# Substitutions in a minibinder against an HxlR-type protein

The target is the HTH hxlR-type domain-containing protein of *Acrocarpospora phusangensis*.

Target sequence: MGMKMTRSRAQDPNVCGVTAAIAVIDGKWKTVLLWTLESGPHRPGELRRGLPGLTEKVLTQTLREMEADGLVHREVHDVRPLKTVYSLTSFGRELADALEPLSDWGHRRLEKLTEAQPVS

Starting minibinder: SEENRKFLLELLKRVKNEEVRKEVEEIIKGGTEEEVKEGYKVLAHYLLRVLPALGVGFPGVFNPKKAVDERPLDDLEGFTNILLKKVEYKIAKQ

The predicted pose of the binder on its target:
Amino acid sequence: MGMKMTRSRAQDPNVCGVTAAIAVIDGKWKTVLLWTLESGPHRPGELRRGLPGLTEKVLTQTLREMEADGLVHREVHDVRPLKTVYSLTSFGRELADALEPLSDWGHRRLEKLTEAQPVS
Amino acid sequence: SEENRKFLLELLKRVKNEEVRKEVEEIIKGGTEEEVKEGYKVLAHYLLRVLPALGVGFPGVFNPKKAVDERPLDDLEGFTNILLKKVEYKIAKQ
């Protein structure tokens, strides 16, 4: 439970939207998972093996936090063995889309830093 | 290993660049684990070049060469599949 019950029912009118969005994507892996899941559903094993440096413990905790924030949906298929699939909610997809121009800006900044340092 | 090769062949059906498909098919024709791993490396590096051309940057701080060249086959397979799905998504969105 990341918020008090009264606060989850009434929004703080002074909270900046950028600040609220940053709070939701806080941490290394949330933006990576938004990026990955934007292209469709994935099983946890696919995410763990496919994303460099991601451990099962960190993945599980990160997905739980994203589910609690309404960004991902967890579906369990009743097959053998049990199959869990994660996908973006429509709200999570909106956030993933909103991050693209920010990423573009960041890459342009990195290009400027590279151009300022001559390659030996 | 044979499962990894079959999966790579399925991924190649979804790759629109014929030159890359033919290159990877040639690399893996002998069917060895080393050849299949090399095929995945070639495809992954190609996809990493395509993403910027589609206006897609990597989230966070990755070292793409480490993410491809130094990984065991199953991890590389997973990464390549993630990259291909992302490329397909961006093409379809346009």

Every structure and binding outcome here comes from computation rather than measurement.

## 1. G57S+F62P+K65Y

Engineered into the starting design, G57S+F62P+K65Y loosens predicted binding. The binder's loop residue G57 makes a backbone hydrogen bond to target W35, whereas S57 bonds to target D104. Proline gives up F62's packing against target W29, V32 and P52, and position 65 has no lasting contact either way. Binder P59 and F79 also lose some packing. No single substitution can be blamed, and the starting design remains the current lead.

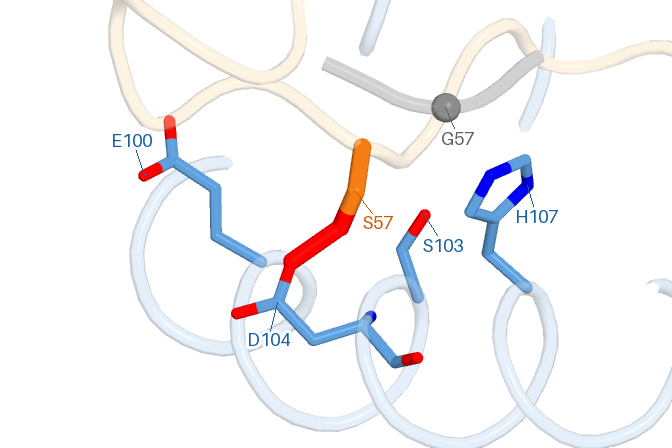
G57S, with the old residue in gray, the new in orange, and target E100, S103, D104 and H107 in blue. These views use one predicted model apiece and draw its polar contacts as dashes; the text follows the consensus of the predictions, so the two can differ.

## 2. R71K+F79W+Y89F

Against the target, R71K+F79W+Y89F is predicted to perform far worse than the current lead. No reliable complex emerges, so only the old contacts offer clues. Binder R71 hydrogen-bonds to the backbone of target R49 and G50, F79 lies against target G50 and P52, and Y89 hydrogen-bonds to target R93. Lysine's fewer hydrogen-bond donors, tryptophan's bulk or phenylalanine's missing hydroxyl could each contribute.

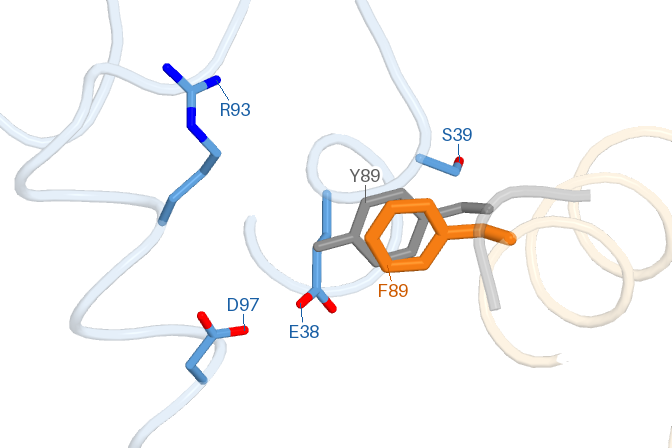
Y89F with target E38, S39, R93 and D97.

## 3. I82V+K93Q

Put simply, I82V+K93Q is expected to make the binder stick far less tightly. In binder helix 5, I82 nestles against target T36, G50 and L51, while valine, one carbon smaller, reaches only G50. Neutral glutamine forfeits K93's salt bridges to target D97 and E100, and the binder's own L51 leaves target W35. Lost packing and lost charge pairing are both plausible causes.

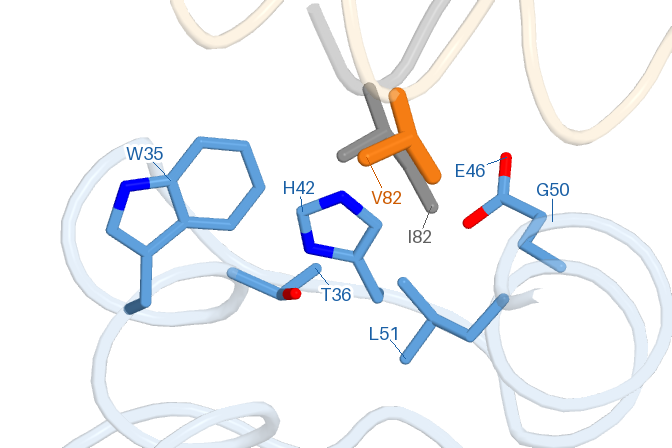
I82V with target W35, T36, G50 and L51.

## 4. I82V+L83T

Introduced into the current lead, I82V+L83T greatly weakens predicted binding. The variant cannot be placed on the target with confidence. Binder L83 originally just grazes target W35, but making it smaller and polar while shortening I82 may erode the hydrophobic face of helix 5.

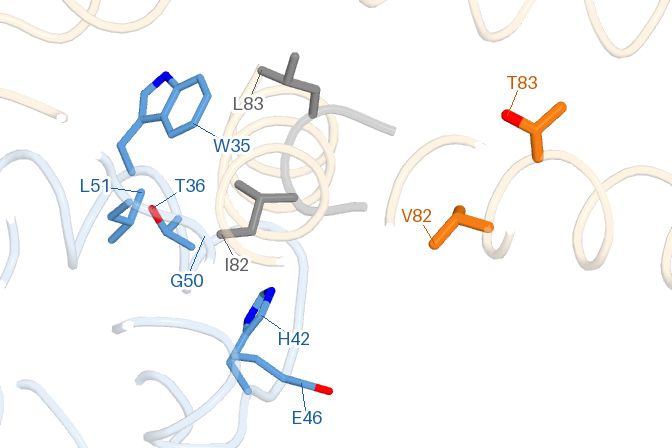
I82V+L83T overlaid on the earlier design's pose, with target W35, T36, G50 and L51.

## 5. D75Q+L83R+K86R

The D75Q+L83R+K86R variant is computed to fare much worse than the current lead, with no dependable binding geometry. Binder D75 and L83 make only marginal contact, but K86 lies along target W35, hydrogen-bonds to its backbone and forms a salt bridge with target E38. Arginine keeps the charge but may fit this niche poorly, and a charge at position 83 may disturb nonpolar packing.

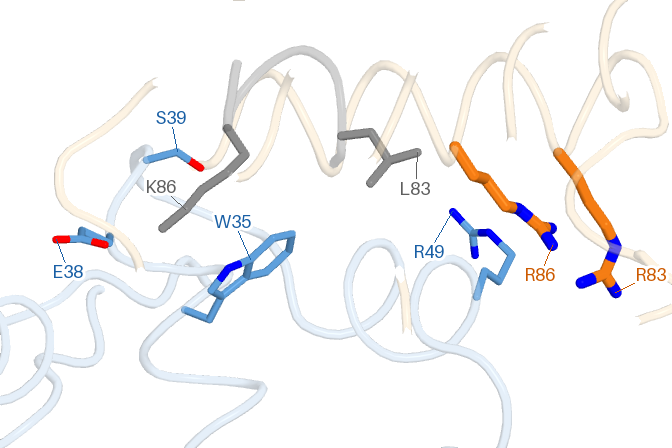
K86R and L83R overlaid on the earlier design's pose, with target W35, E38, S39 and R49.

## 6. P59I+K86L

In the prediction, P59I+K86L makes the binder hold far less tightly, and its placement is again uncertain. Leucine cannot reproduce K86's salt bridge or side-chain hydrogen bond. Isoleucine replaces a proline that rests on target V32 and W35 and probably stiffens the binder's loop. Either change could account for the decline.

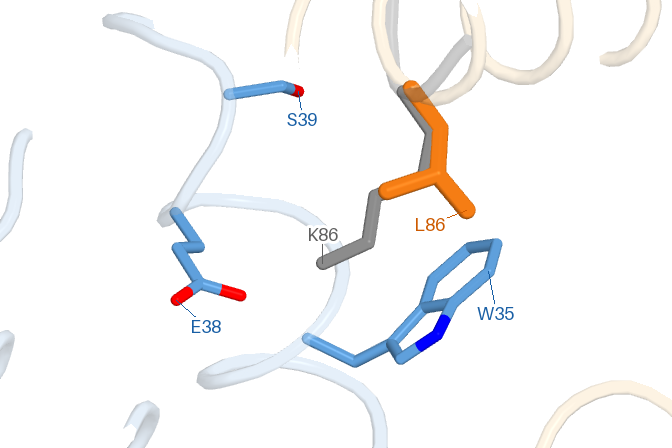
K86L overlaid on the earlier design's pose, with target W35, E38 and S39.

## 7. L12A+G57S+K85N

Built into the current lead, L12A+G57S+K85N tightens modelled binding, and all three substitutions carry forward. Binder K85 merely brushes target S39, P41, H42 and E46, whereas the shorter asparagine hydrogen-bonds to H42. S57 here retains the backbone bond to target W35, and position 12 stays out of contact. The new bond is a plausible source of the gain, though its effect is not isolated.

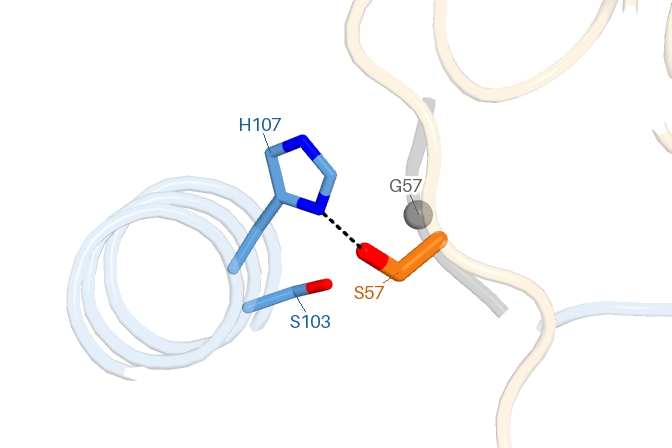
G57S with target S103 and H107.

## 8. F7R+R71M+D75S

Against the target, F7R+R71M+D75S is predicted to outperform the current lead, and takes its place. Methionine preserves R71's packing on target P52 but drops its hydrogen bond to the backbone of target R49. Serine bonds to that backbone instead, where D75 made only glancing contact. Binder D74 gains packing on target R49, F79 leaves target P52, and position 7 makes no steady contact. Dividing arginine's roles between a nonpolar chain and a short hydroxyl may suit this patch.

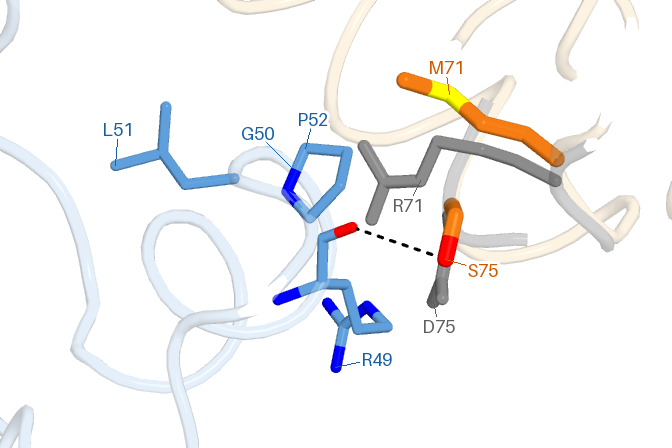
R71M and D75S with target R49, G50, L51 and P52.

## 9. V20A+P72S

Put simply, V20A+P72S makes the binder stick more tightly in the prediction, and this variant becomes the current lead. Neither position 20, in binder helix 2, nor position 72, in a loop, engages the target steadily before or after. The contacts do not explain the gain.

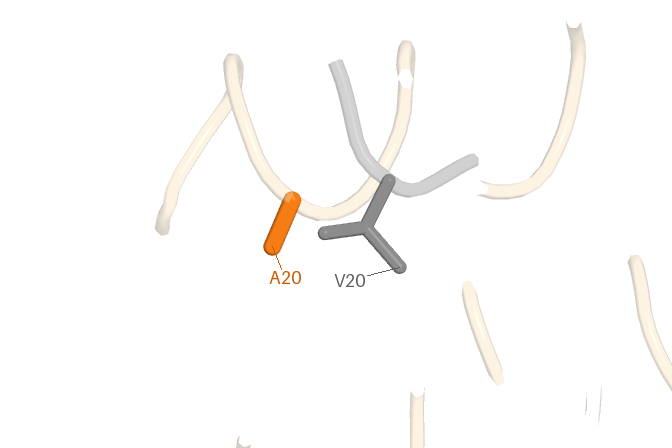
V20A, with no target residue near enough to draw.

## 10. I82L+L83F+N85R

Added to the current lead, I82L+L83F+N85R sharply loosens predicted binding. Leucine keeps I82's partners, and F83 packs against target W35 and L51, where L83 only skimmed W35. R85 retains the bond to target H42 and adds bonds to the backbone of target S39 and P41. However, binder F58 loses target W35, and V61 loses target K28 and W29. Reshaping helix 5 may displace the loop at a cost that outweighs the local gains.

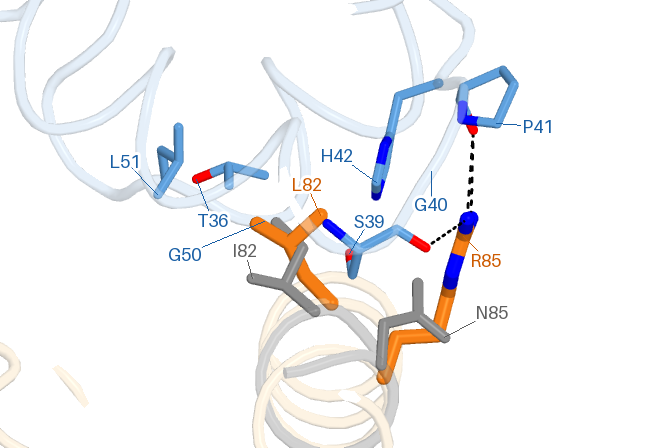
I82L and N85R with target T36, S39, P41, H42, G50 and L51.

## 11. V56I+E77K+Y89D

The V56I+E77K+Y89D variant is computed to perform far worse than the current lead. Position 56 still meets target W35, and position 77 loses only a faint contact with target R49. Aspartate keeps Y89's contact with target S39 but loses those with target E38 and R93, and E38 may repel it. Binder K90 and K93 also lose salt bridges, to target E100 and D97 respectively, with K93 now near the like-charged target R93.

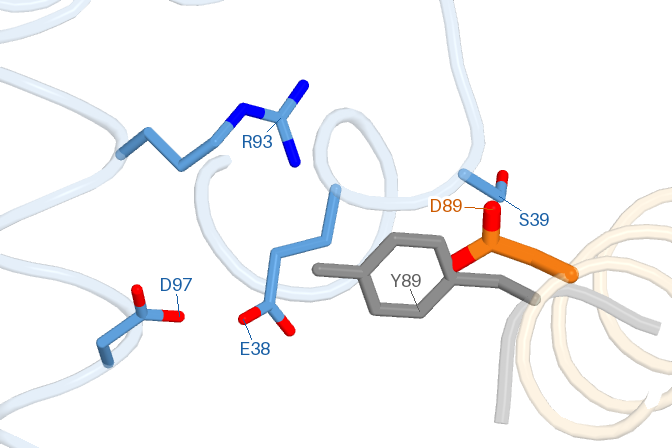
Y89D with target E38, S39, R93 and D97.

## 12. L8A+V61A+F62P

With L8A+V61A+F62P, the binder is expected to stick much as before, so the current lead stands. Position 8 has no lasting contact. The loop gives up V61's packing on target K28, W29 and V32 and F62's on target P52, while binder V56 and F79 lose contacts too. That so little follows suggests this end of the loop is dispensable in this background.

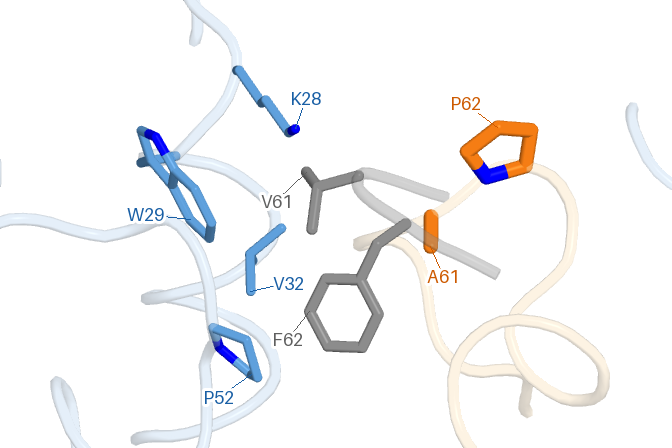
V61A and F62P with target K28, W29, V32 and P52.

## 13. L8A+K65Y

Engineered into the current lead, L8A+K65Y roughly preserves predicted binding and is not carried forward. Neither position, in binder helices 1 and 4, touches the target consistently with either side chain, which fits the neutral result.

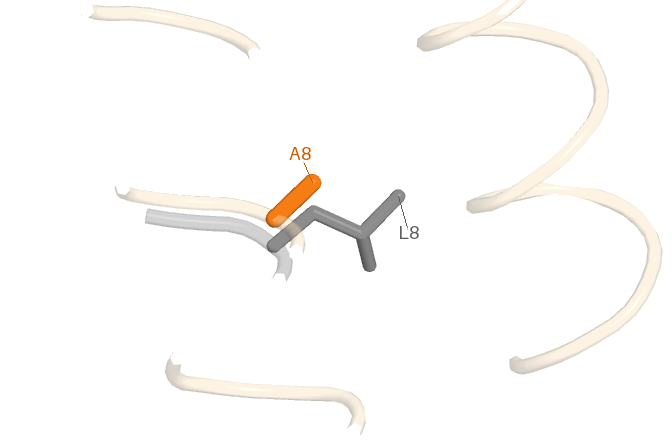
L8A, with no target residue close enough to show.

## 14. L9E+F62P+K90E

Against the target, L9E+F62P+K90E is predicted to perform on par with the current lead, which is retained. Position 9 remains out of contact. P62 again releases target P52, but binder V61 and F79 move onto it, as V61 leaves target K28 and W29 and V56 leaves target W35. K90E trades a salt bridge with target E100 for a like-charge approach to target E38. That bridge appears nonessential, although repacking could mask a cost.

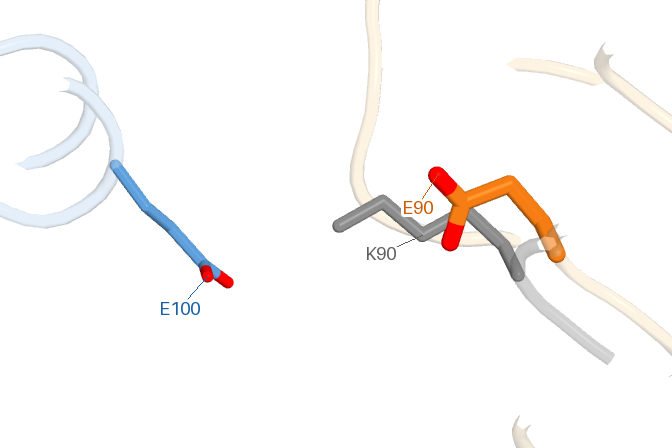
K90E with target E100.

## 15. V56I+D74Y+N85R

In short, V56I+D74Y+N85R leaves modelled binding about as tight as before, and the current lead is unchanged. Y74 packs against target R49, which D74 now only grazes. R85 keeps N85's bond to target H42, packs against that residue and bonds to the backbone of target P41. Position 56, however, loses target W35. These changes may cancel, or each may matter little.

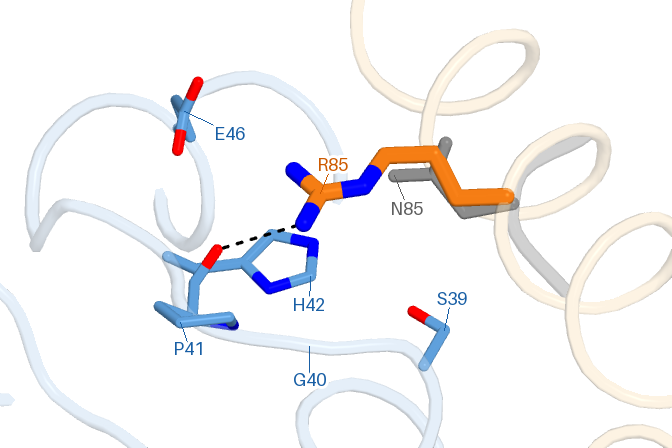
N85R with target S39, P41, H42 and E46.

## 16. F62L+F79S+Y89N

Placed in the current lead, F62L+F79S+Y89N weakens predicted binding. Position 62 moves from target P52 to target W35 and L51, and S79 replaces packing on target G50 with a bond to its backbone. Of Y89's partners, asparagine keeps only target S39. The loop gains bonds to target D104 and H107, but binder L51 leaves target W35, K90 loses its salt bridge and K93 approaches target R93. The resemblance to variant 11 suggests that tyrosine helps seat the end of helix 5.

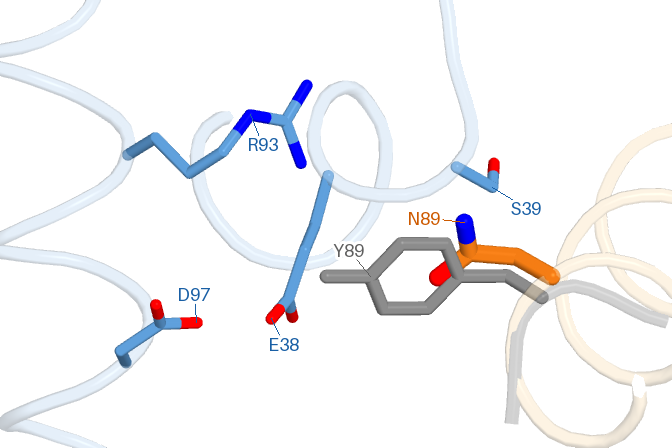
Y89N with target E38, S39, R93 and D97.

## What the target wants from a binder

The best design is variant 9, which carries F7R+L12A+V20A+G57S+R71M+P72S+D75S+K85N. It is predicted to bind far better than the starting design, through a confidently modelled interface.

Final sequence: SEENRKRLLELAKRVKNEEARKEVEEIIKGGTEEEVKEGYKVLAHYLLRVLPALGVSFPGVFNPKKAVDEMSLDSLEGFTNILLNKVEYKIAKQ

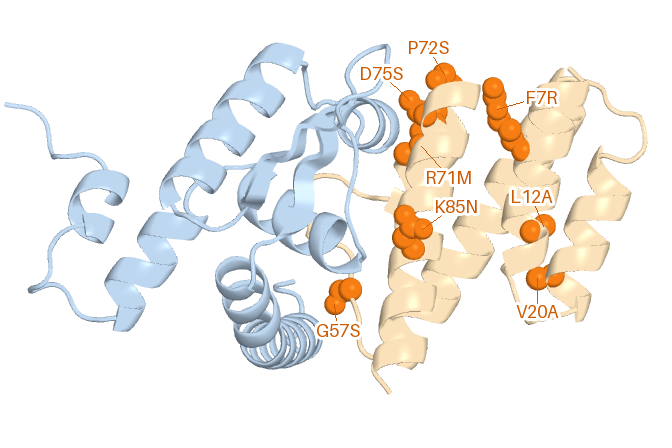
The final complex, with the target pale blue, the binder pale orange and side chains that differ from the start as orange spheres.

The predictions favor nonpolar cover for target W35, notably from binder L51, F58 and P59. Along helix 5, they favor isoleucine at 82 against target T36, G50 and L51, leucine at 83, and lysine at 86 to engage target W35 and E38. Tyrosine at 89 spans target E38, S39 and R93, while lysine at 93 pairs with target D97 and E100.

Predicted gains accompany short hydrogen-bonding side chains at binder 75 and 85, facing the target's R49 backbone and H42, and methionine at 71 against target P52. Binder positions 61, 62 and 90 appear more tolerant.

The predictions disfavor reshaping binder I82 or L83, replacing K86, neutralizing K93, or exchanging Y89 for a small polar residue. Because every variant combines substitutions, these preferences remain inferences, best supported at positions 82, 83, 86 and 89, where different replacements repeatedly accompany weaker predicted binding.